# Substitutions in a nanobody modelled against PqqD

The starting design is a 115-residue nanobody set against coenzyme PQQ synthesis protein D (PqqD) from Clostridium.

Target sequence: METSKKISLETVIIQKTGLDTTNMDGEIVMMDIDRGKYYCFNEVGSRIWELIERKFSVRELIKVLLNEFEVDEKTCEDSVLIFLNRIYNEELISVV

Starting nanobody: EVQLVESGGGLVQTGDSLRLSCAASGSINGLFIMAWFRQAPGKQRELVARVIGAASTKYADFAKVRFTISRDTAKQTVYLQMSSLRPEDTAVYYCAVSPFMDTYWGQGTQVTVSS

Predicted complex (target, then binder):
């Protein structure tokens, strides 16, 4: 029986391998041919994607983003967690 | 989902100033990209300016001196202050909000600059 997993601040994540990606002016476009899905990350989403090329805890990821962008910590955490859970459900990232 | 409504467009003369507003329904608080684009007849939509968070801004070359993007998080509103308008600035101006991978667009507001 499958259990639902939820990305939290303590979770360590990494890009799923085998995705076809292209960088178009700082925005990553990717295709999951097996699932027939197409994704385009904006500048911020692409930065997150770039950072998690290697395993990265969500807490540390947020620290990097807070240093690079002017946003309050709680708002950053909430929005990033929503995004990460979404792309986890899309099978674009793995939990380590 | 976010719904966006632009306002402030109109017909103005060369050299005039104009302030565009984009009011958002729903939460736009977060590490989101908020942007203005424009599309002139027969041309592709092009970025005018974008802001990430409170103050990380970027402008197209044509806009760097004459236009300013800003936001008011309390009002869930993003602005484009345009000055020294020229006939080539004539376009439909679109507000966009992009939370990482989605983009929500407004319906656009027409700006027409007469010579």

Residues are numbered sequentially along each chain, without an antibody numbering scheme. Every structure and every change in binding described here is computed, not measured.

The nanobody's CDR3 loop lays Phe100 among the target's helices and Met101 beside a strand, while Asp102 pairs with target Arg86. From CDR1, Leu31 and Ile33 flank target Val44. From CDR2, Arg50 pairs with target Glu43, and Ala54 meets Glu70 in a target loop.

Each step makes substitutions in the nanobody and is compared with the baseline, the best design so far.

## Step 1: L31P and D102G

Q: Leu31 rests against target Val44, Leu65 and Phe69, and its backbone hydrogen-bonds to Ser79. Asp102 forms a salt bridge with target Arg86. What do proline and glycine do in their places?

A: The pair is computed to be strongly unfavorable, with no reliable pose. Proline lacks a backbone NH and glycine cannot form a salt bridge, so either could be responsible.

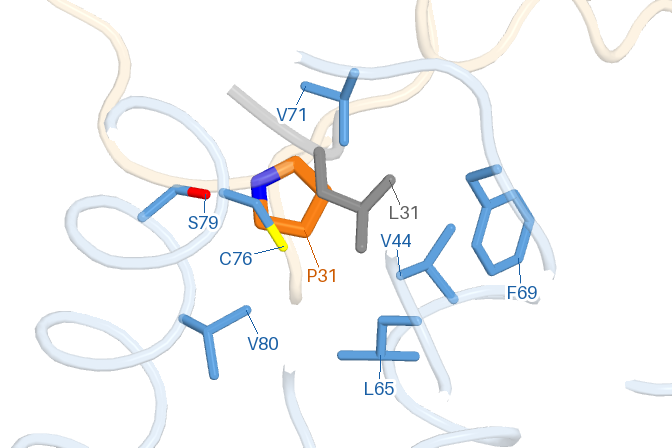
L31P overlaid on the baseline pose near target Val44, Leu65 and Phe69, with the old side chain gray, the new one orange and target residues blue. Only one of the repeated predictions is pictured each time, with dashes for its possible hydrogen bonds; the description keeps to bonds found in a majority of the models.

## Step 2: G53A and S56N

Q: In CDR2, Gly53 grazes target Glu70 and Ser56 grazes Phe69. How do alanine and asparagine compare?

A: They come out ahead in the prediction and enter the baseline. Ala53 still only brushes Glu70, Asn56 holds no lasting contact, and the binder's Ser98 stops packing against target Asn42. These contacts do not explain the gain.

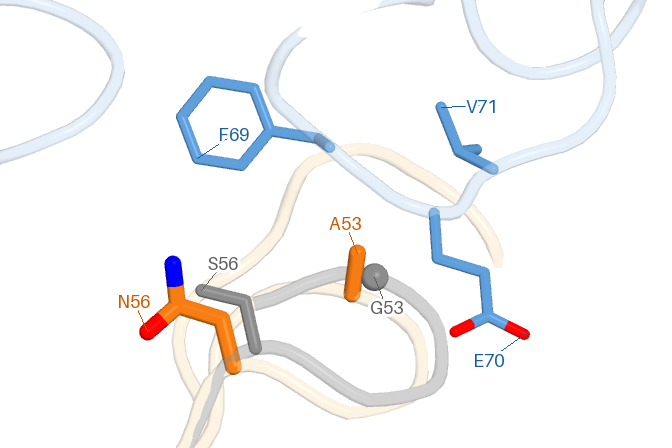
G53A and S56N beside target Phe69, Glu70 and Val71.

## Step 3: F100V

Q: Phe100 nestles among target Val44, Gly45, Ile48, Ser79, Val80 and Phe83, with backbone hydrogen bonds to Asn42. What happens with valine?

A: The variant scores far below the baseline and cannot be placed with confidence. Valine is hydrophobic too, but probably too short to fill this pocket.

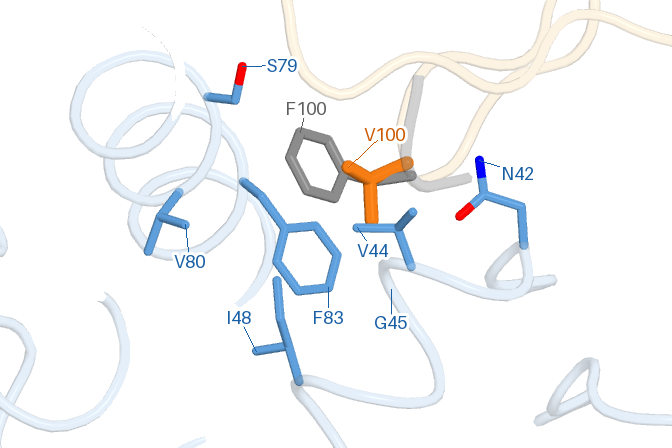
F100V among target Val44, Ile48, Val80 and Phe83.

## Step 4: N29F and A54R

Q: Asn29, in CDR1, lightly touches target Val71 and Thr75, while Ala54 leans on Glu70. What follows from phenylalanine and arginine?

A: Together they fall far behind in the prediction, and no dependable pose emerges. Both add bulk, but this step cannot show whether either is harmful alone.

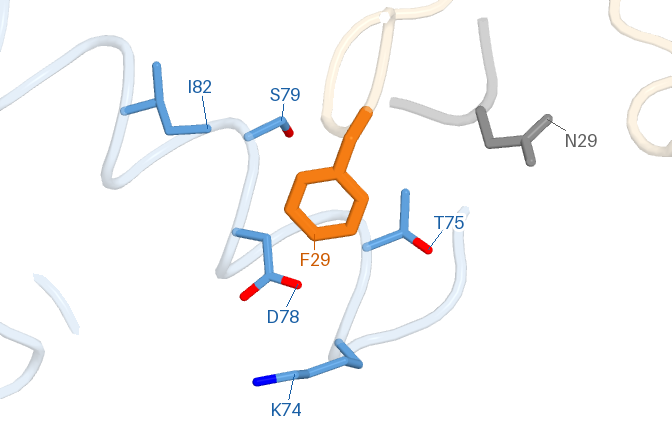
N29F overlaid on the baseline pose near target Thr75, Ser79 and Ile82.

## Step 5: N29K and N56A

Q: Asn29 skims target Val71 and Thr75, and Asn56 has no steady partner. How do lysine at 29 and alanine at 56 fare?

A: The computed result is very unfavorable, and the placement is uncertain. The sparse contacts of the old residues offer no explanation.

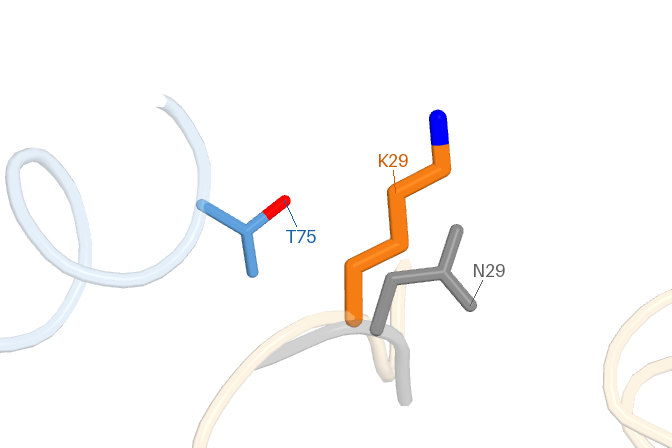
N29K near target Thr75.

## Step 6: P99Q

Q: Pro99, just ahead of Phe100 in CDR3, only grazes target Asn42. What does glutamine do here?

A: It scores far below the baseline, without a trustworthy pose. Proline restricts the backbone, so it may help hold CDR3 in shape in this particular sequence.

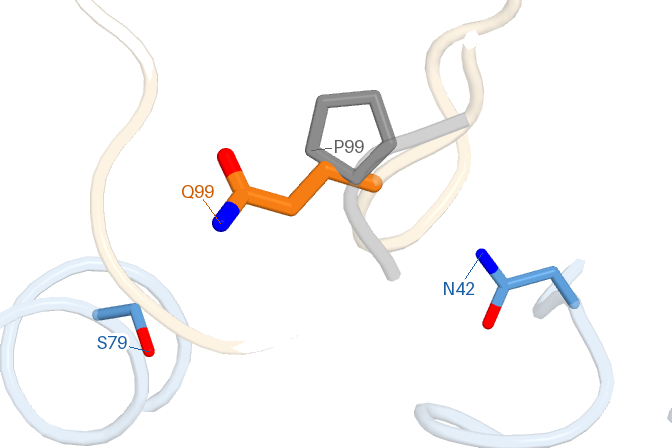
P99Q overlaid on the baseline pose near target Asn42 and Ser79.

## Step 7: L31I and F100Y

Q: Leu31 now lies against target Val44, Leu65, Phe69, Val71 and Cys76, and Phe100 occupies its pocket between the helices. What about their close relatives, isoleucine and tyrosine?

A: The prediction puts the pair far behind and settles on no pose. Isoleucine branches nearer the backbone, and tyrosine brings a hydroxyl to a largely nonpolar site. Either might spoil a close fit.

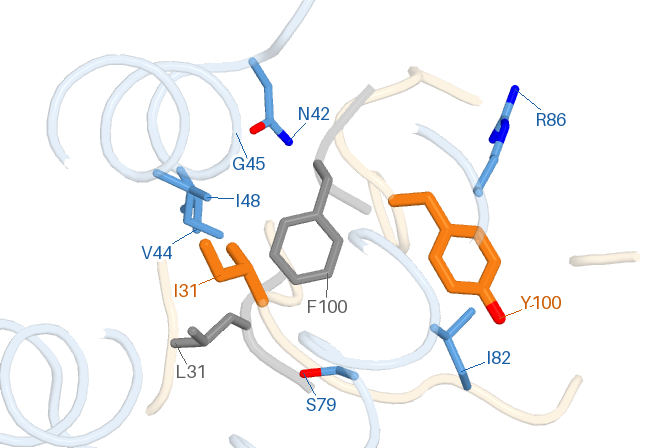
F100Y and L31I overlaid on the baseline pose near target Val44, Ile48 and Ser79.

## Step 8: N56S and F100K

Q: Asn56 has no lasting contact, whereas Phe100 sits against target Val44, Ile48, Val80 and Phe83. What comes of serine at 56 and lysine at 100?

A: The combination is computed to be highly unfavorable, with no convincing pose. The starting design docks with Ser56, so the likelier cause is lysine's charge in a hydrophobic pocket.

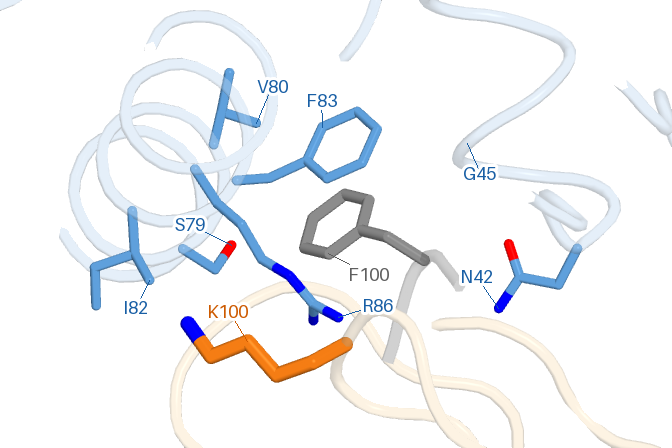
F100K overlaid on the baseline pose near target Val80, Phe83 and Arg86.

## Step 9: F32S, A54R and P99Q

Q: Phe32, in CDR1, has no steady contact with the target. Ala54 rests on target Glu70, and Pro99 brushes Asn42. How do serine, arginine and glutamine do together?

A: They score far above the baseline and replace it. Arg54 lies against Glu70 and makes a backbone-to-backbone hydrogen bond with it. Ser32 stays clear of the target, and Gln99 still only brushes Asn42. Elsewhere, the binder's Asn29 and Ser98 gain packing against Ser79 and Asn42 respectively, while Phe100 loses Gly45 and one of its bonds to Asn42.

A54R and P99Q both appeared in earlier losing variants, so context seems to matter. Perhaps Ser32 lets the loops settle differently, but no variant isolates it.

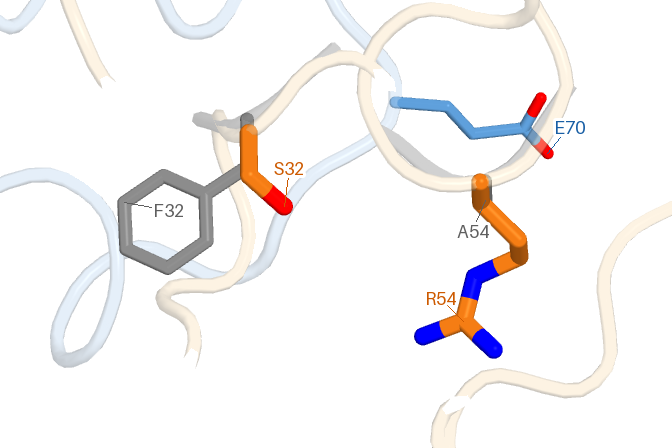
A54R and F32S, with target Glu70.

## Step 10: N29H

Q: Asn29 now rests against Ser79 on a target helix. What does histidine change?

A: The prediction is about level, so Asn29 stays. His29 meets the same serine, which may be why little changes. A salt bridge also appears between binder Arg54 and target Glu70, without a net gain.

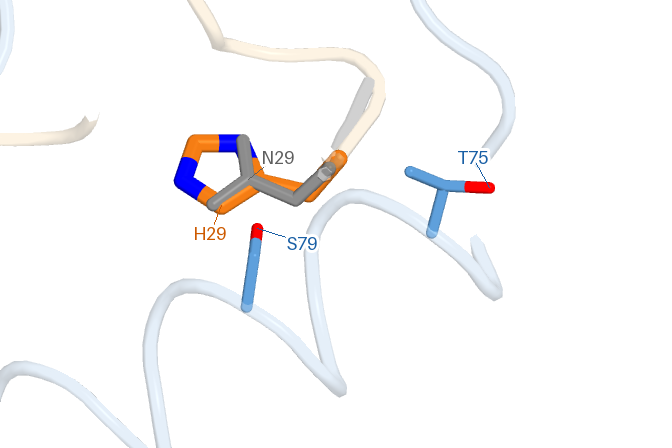
N29H beside target Thr75 and Ser79.

## Step 11: R50N, Q99T and M101L

Q: Arg50 pairs with target Glu43, Gln99 skims Asn42, and Met101 lies across Tyr39, Phe41, Phe83 and Arg86. What is the effect of asparagine, threonine and leucine, respectively?

A: The trio comes out far behind in the prediction. Asn50 loses the salt bridge, Leu101 no longer reaches Tyr39, and Thr99 skims Asn42 as before. The shorter side chains at 50 and 101 may both contribute.

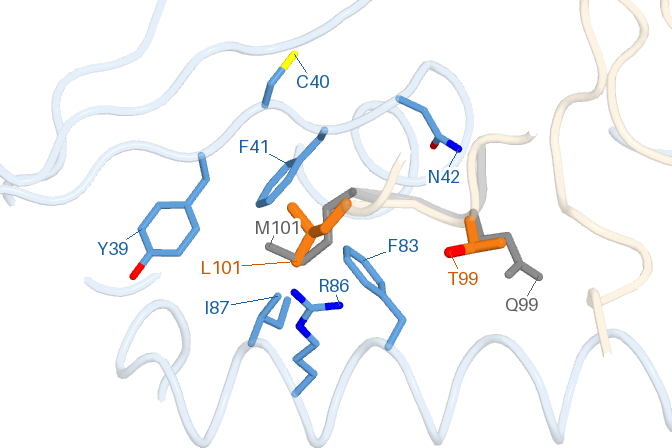
M101L and Q99T near target Tyr39, Phe41, Asn42 and Phe83.

## Step 12: N29F

Q: Asn29 sits against target Ser79. How does phenylalanine fare as the only substitution?

A: It is computed to be favorable and joins the baseline. Phe29 keeps Ser79 and also reaches Ile82, a hydrophobic contact that histidine does not make and the probable source of the gain. The same substitution was part of the losing pair in step 4, so its value may depend on the surrounding sequence.

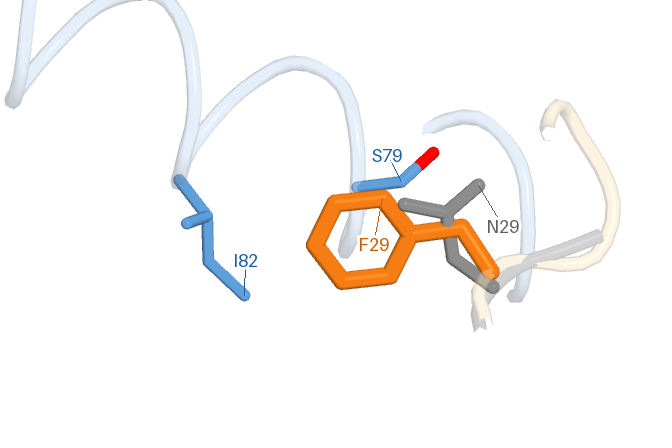
N29F beside target Ser79 and Ile82.

## Step 13: R50Y

Q: Arg50 forms a salt bridge with Glu43 on a target helix. What happens when tyrosine takes its place?

A: The design scores far below the baseline. Tyr50 hydrogen-bonds to Glu43, and the binder's Leu31 and Asn56 gain contacts, but Phe100 loses target Val80. As with Asn50, the positive charge is gone, which suggests that a neutral side chain serves this glutamate poorly.

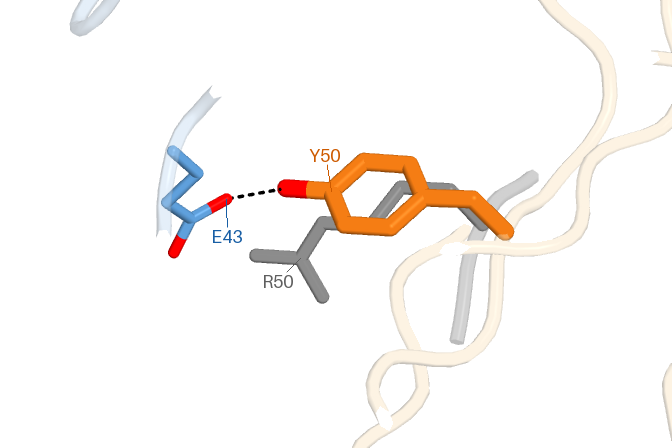
R50Y beside target Glu43.

## Step 14: G30Y and S98K

Q: Gly30, in CDR1, just touches target Val71 and Thr75. Ser98, in CDR3, sits against Asn42 and hydrogen-bonds to it through both side chain and backbone. What do tyrosine and lysine bring?

A: The prediction is heavily unfavorable. Tyr30 presses against Val71 and Thr75, and Lys98 forms a salt bridge with target Glu27 but keeps only the backbone bond to Asn42. Meanwhile, binder Arg54 lets go of Glu70 and Ile33 loses Val44. The added bulk may shift the loops off established contacts.

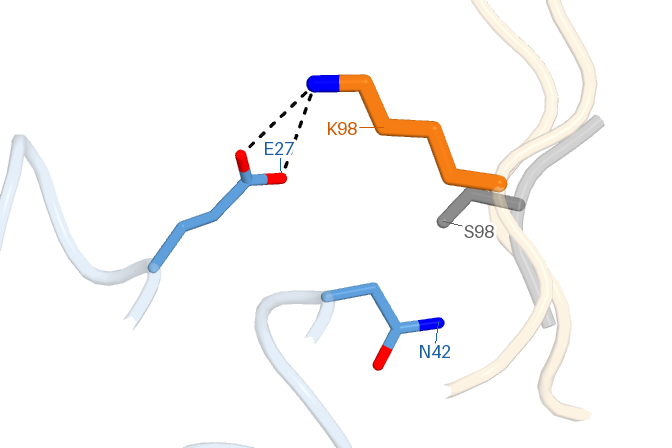
S98K near target Glu27 and Asn42.

## Step 15: A53I and R54L

Q: Ala53 brushes the target loop from Phe69 to Val71, and Arg54 holds Glu70 by packing and a backbone bond. How do isoleucine and leucine compare?

A: They finish far behind in the prediction. Ile53 gains packing against Val71, but Leu54 hardly meets Glu70 and the backbone bond disappears. The binder's Ile52 also loses Glu43, and Phe100 loses Val80. Hydrophobic bulk here may displace CDR2.

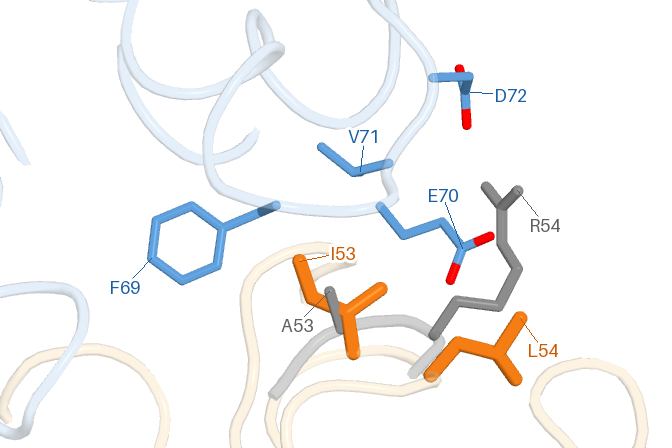
A53I and R54L beside target Phe69, Glu70, Val71 and Asp72.

## Step 16: F29W, I33P and R54I

Q: Phe29 covers target Ser79 and Ile82, Ile33 lies along Asn42, Glu43 and Val44, and Arg54 holds Glu70. What results from tryptophan, proline and isoleucine, respectively?

A: The set is computed to be strongly unfavorable and yields no reliable pose. Proline could distort CDR1, but all three alter contacting residues, so none can be singled out.

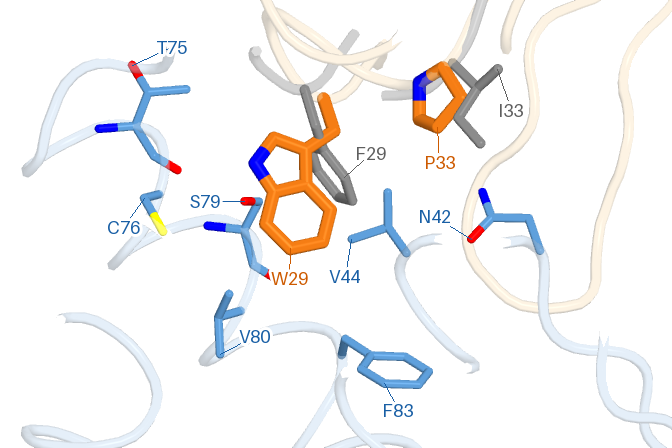
F29W and I33P overlaid on the baseline pose near target Asn42, Val44 and Ser79.

## The final design

The best design is the one from step 12, carrying N29F, F32S, G53A, A54R, S56N and P99Q. It scores far above the start in the prediction, with a confidently modelled interface.

Final nanobody: EVQLVESGGGLVQTGDSLRLSCAASGSIFGLSIMAWFRQAPGKQRELVARVIARANTKYADFAKVRFTISRDTAKQTVYLQMSSLRPEDTAVYYCAVSQFMDTYWGQGTQVTVSS

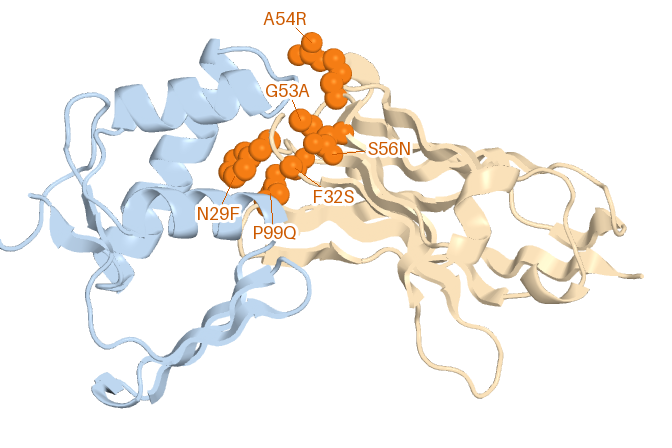
The final complex, with the target pale blue, the binder pale orange and side chains that differ from the start as orange spheres.

## What PqqD wants from a binder

The predictions favor a hydrophobic center. Binder Phe100 fills the pocket lined by target Val44, Ile48, Val80 and Phe83, and the long Met101 reaches Tyr39 and Phe41. Leu31, Ile33 and Ile52 surround target Val44, while a phenyl ring at 29 extends the interface to Ile82.

Around that center, they favor matched polar partners, above all binder Arg50 for target Glu43. The final model also pairs binder Asp102 with Arg86 and Lys58 with Asp25, though neither is tested alone. A small Ser98 hydrogen-bonds to target Asn42, and Arg54 holds the backbone of Glu70.

The predictions argue against shrinking Phe100 or removing the charge at 50. With less certainty, because these came in combinations, they also disfavor polar groups at 100, proline at 31 or 33, and added bulk at 30, 53 or 98. Ser32, Arg54 and Gln99 are best kept together, since their predicted benefit appears as a set.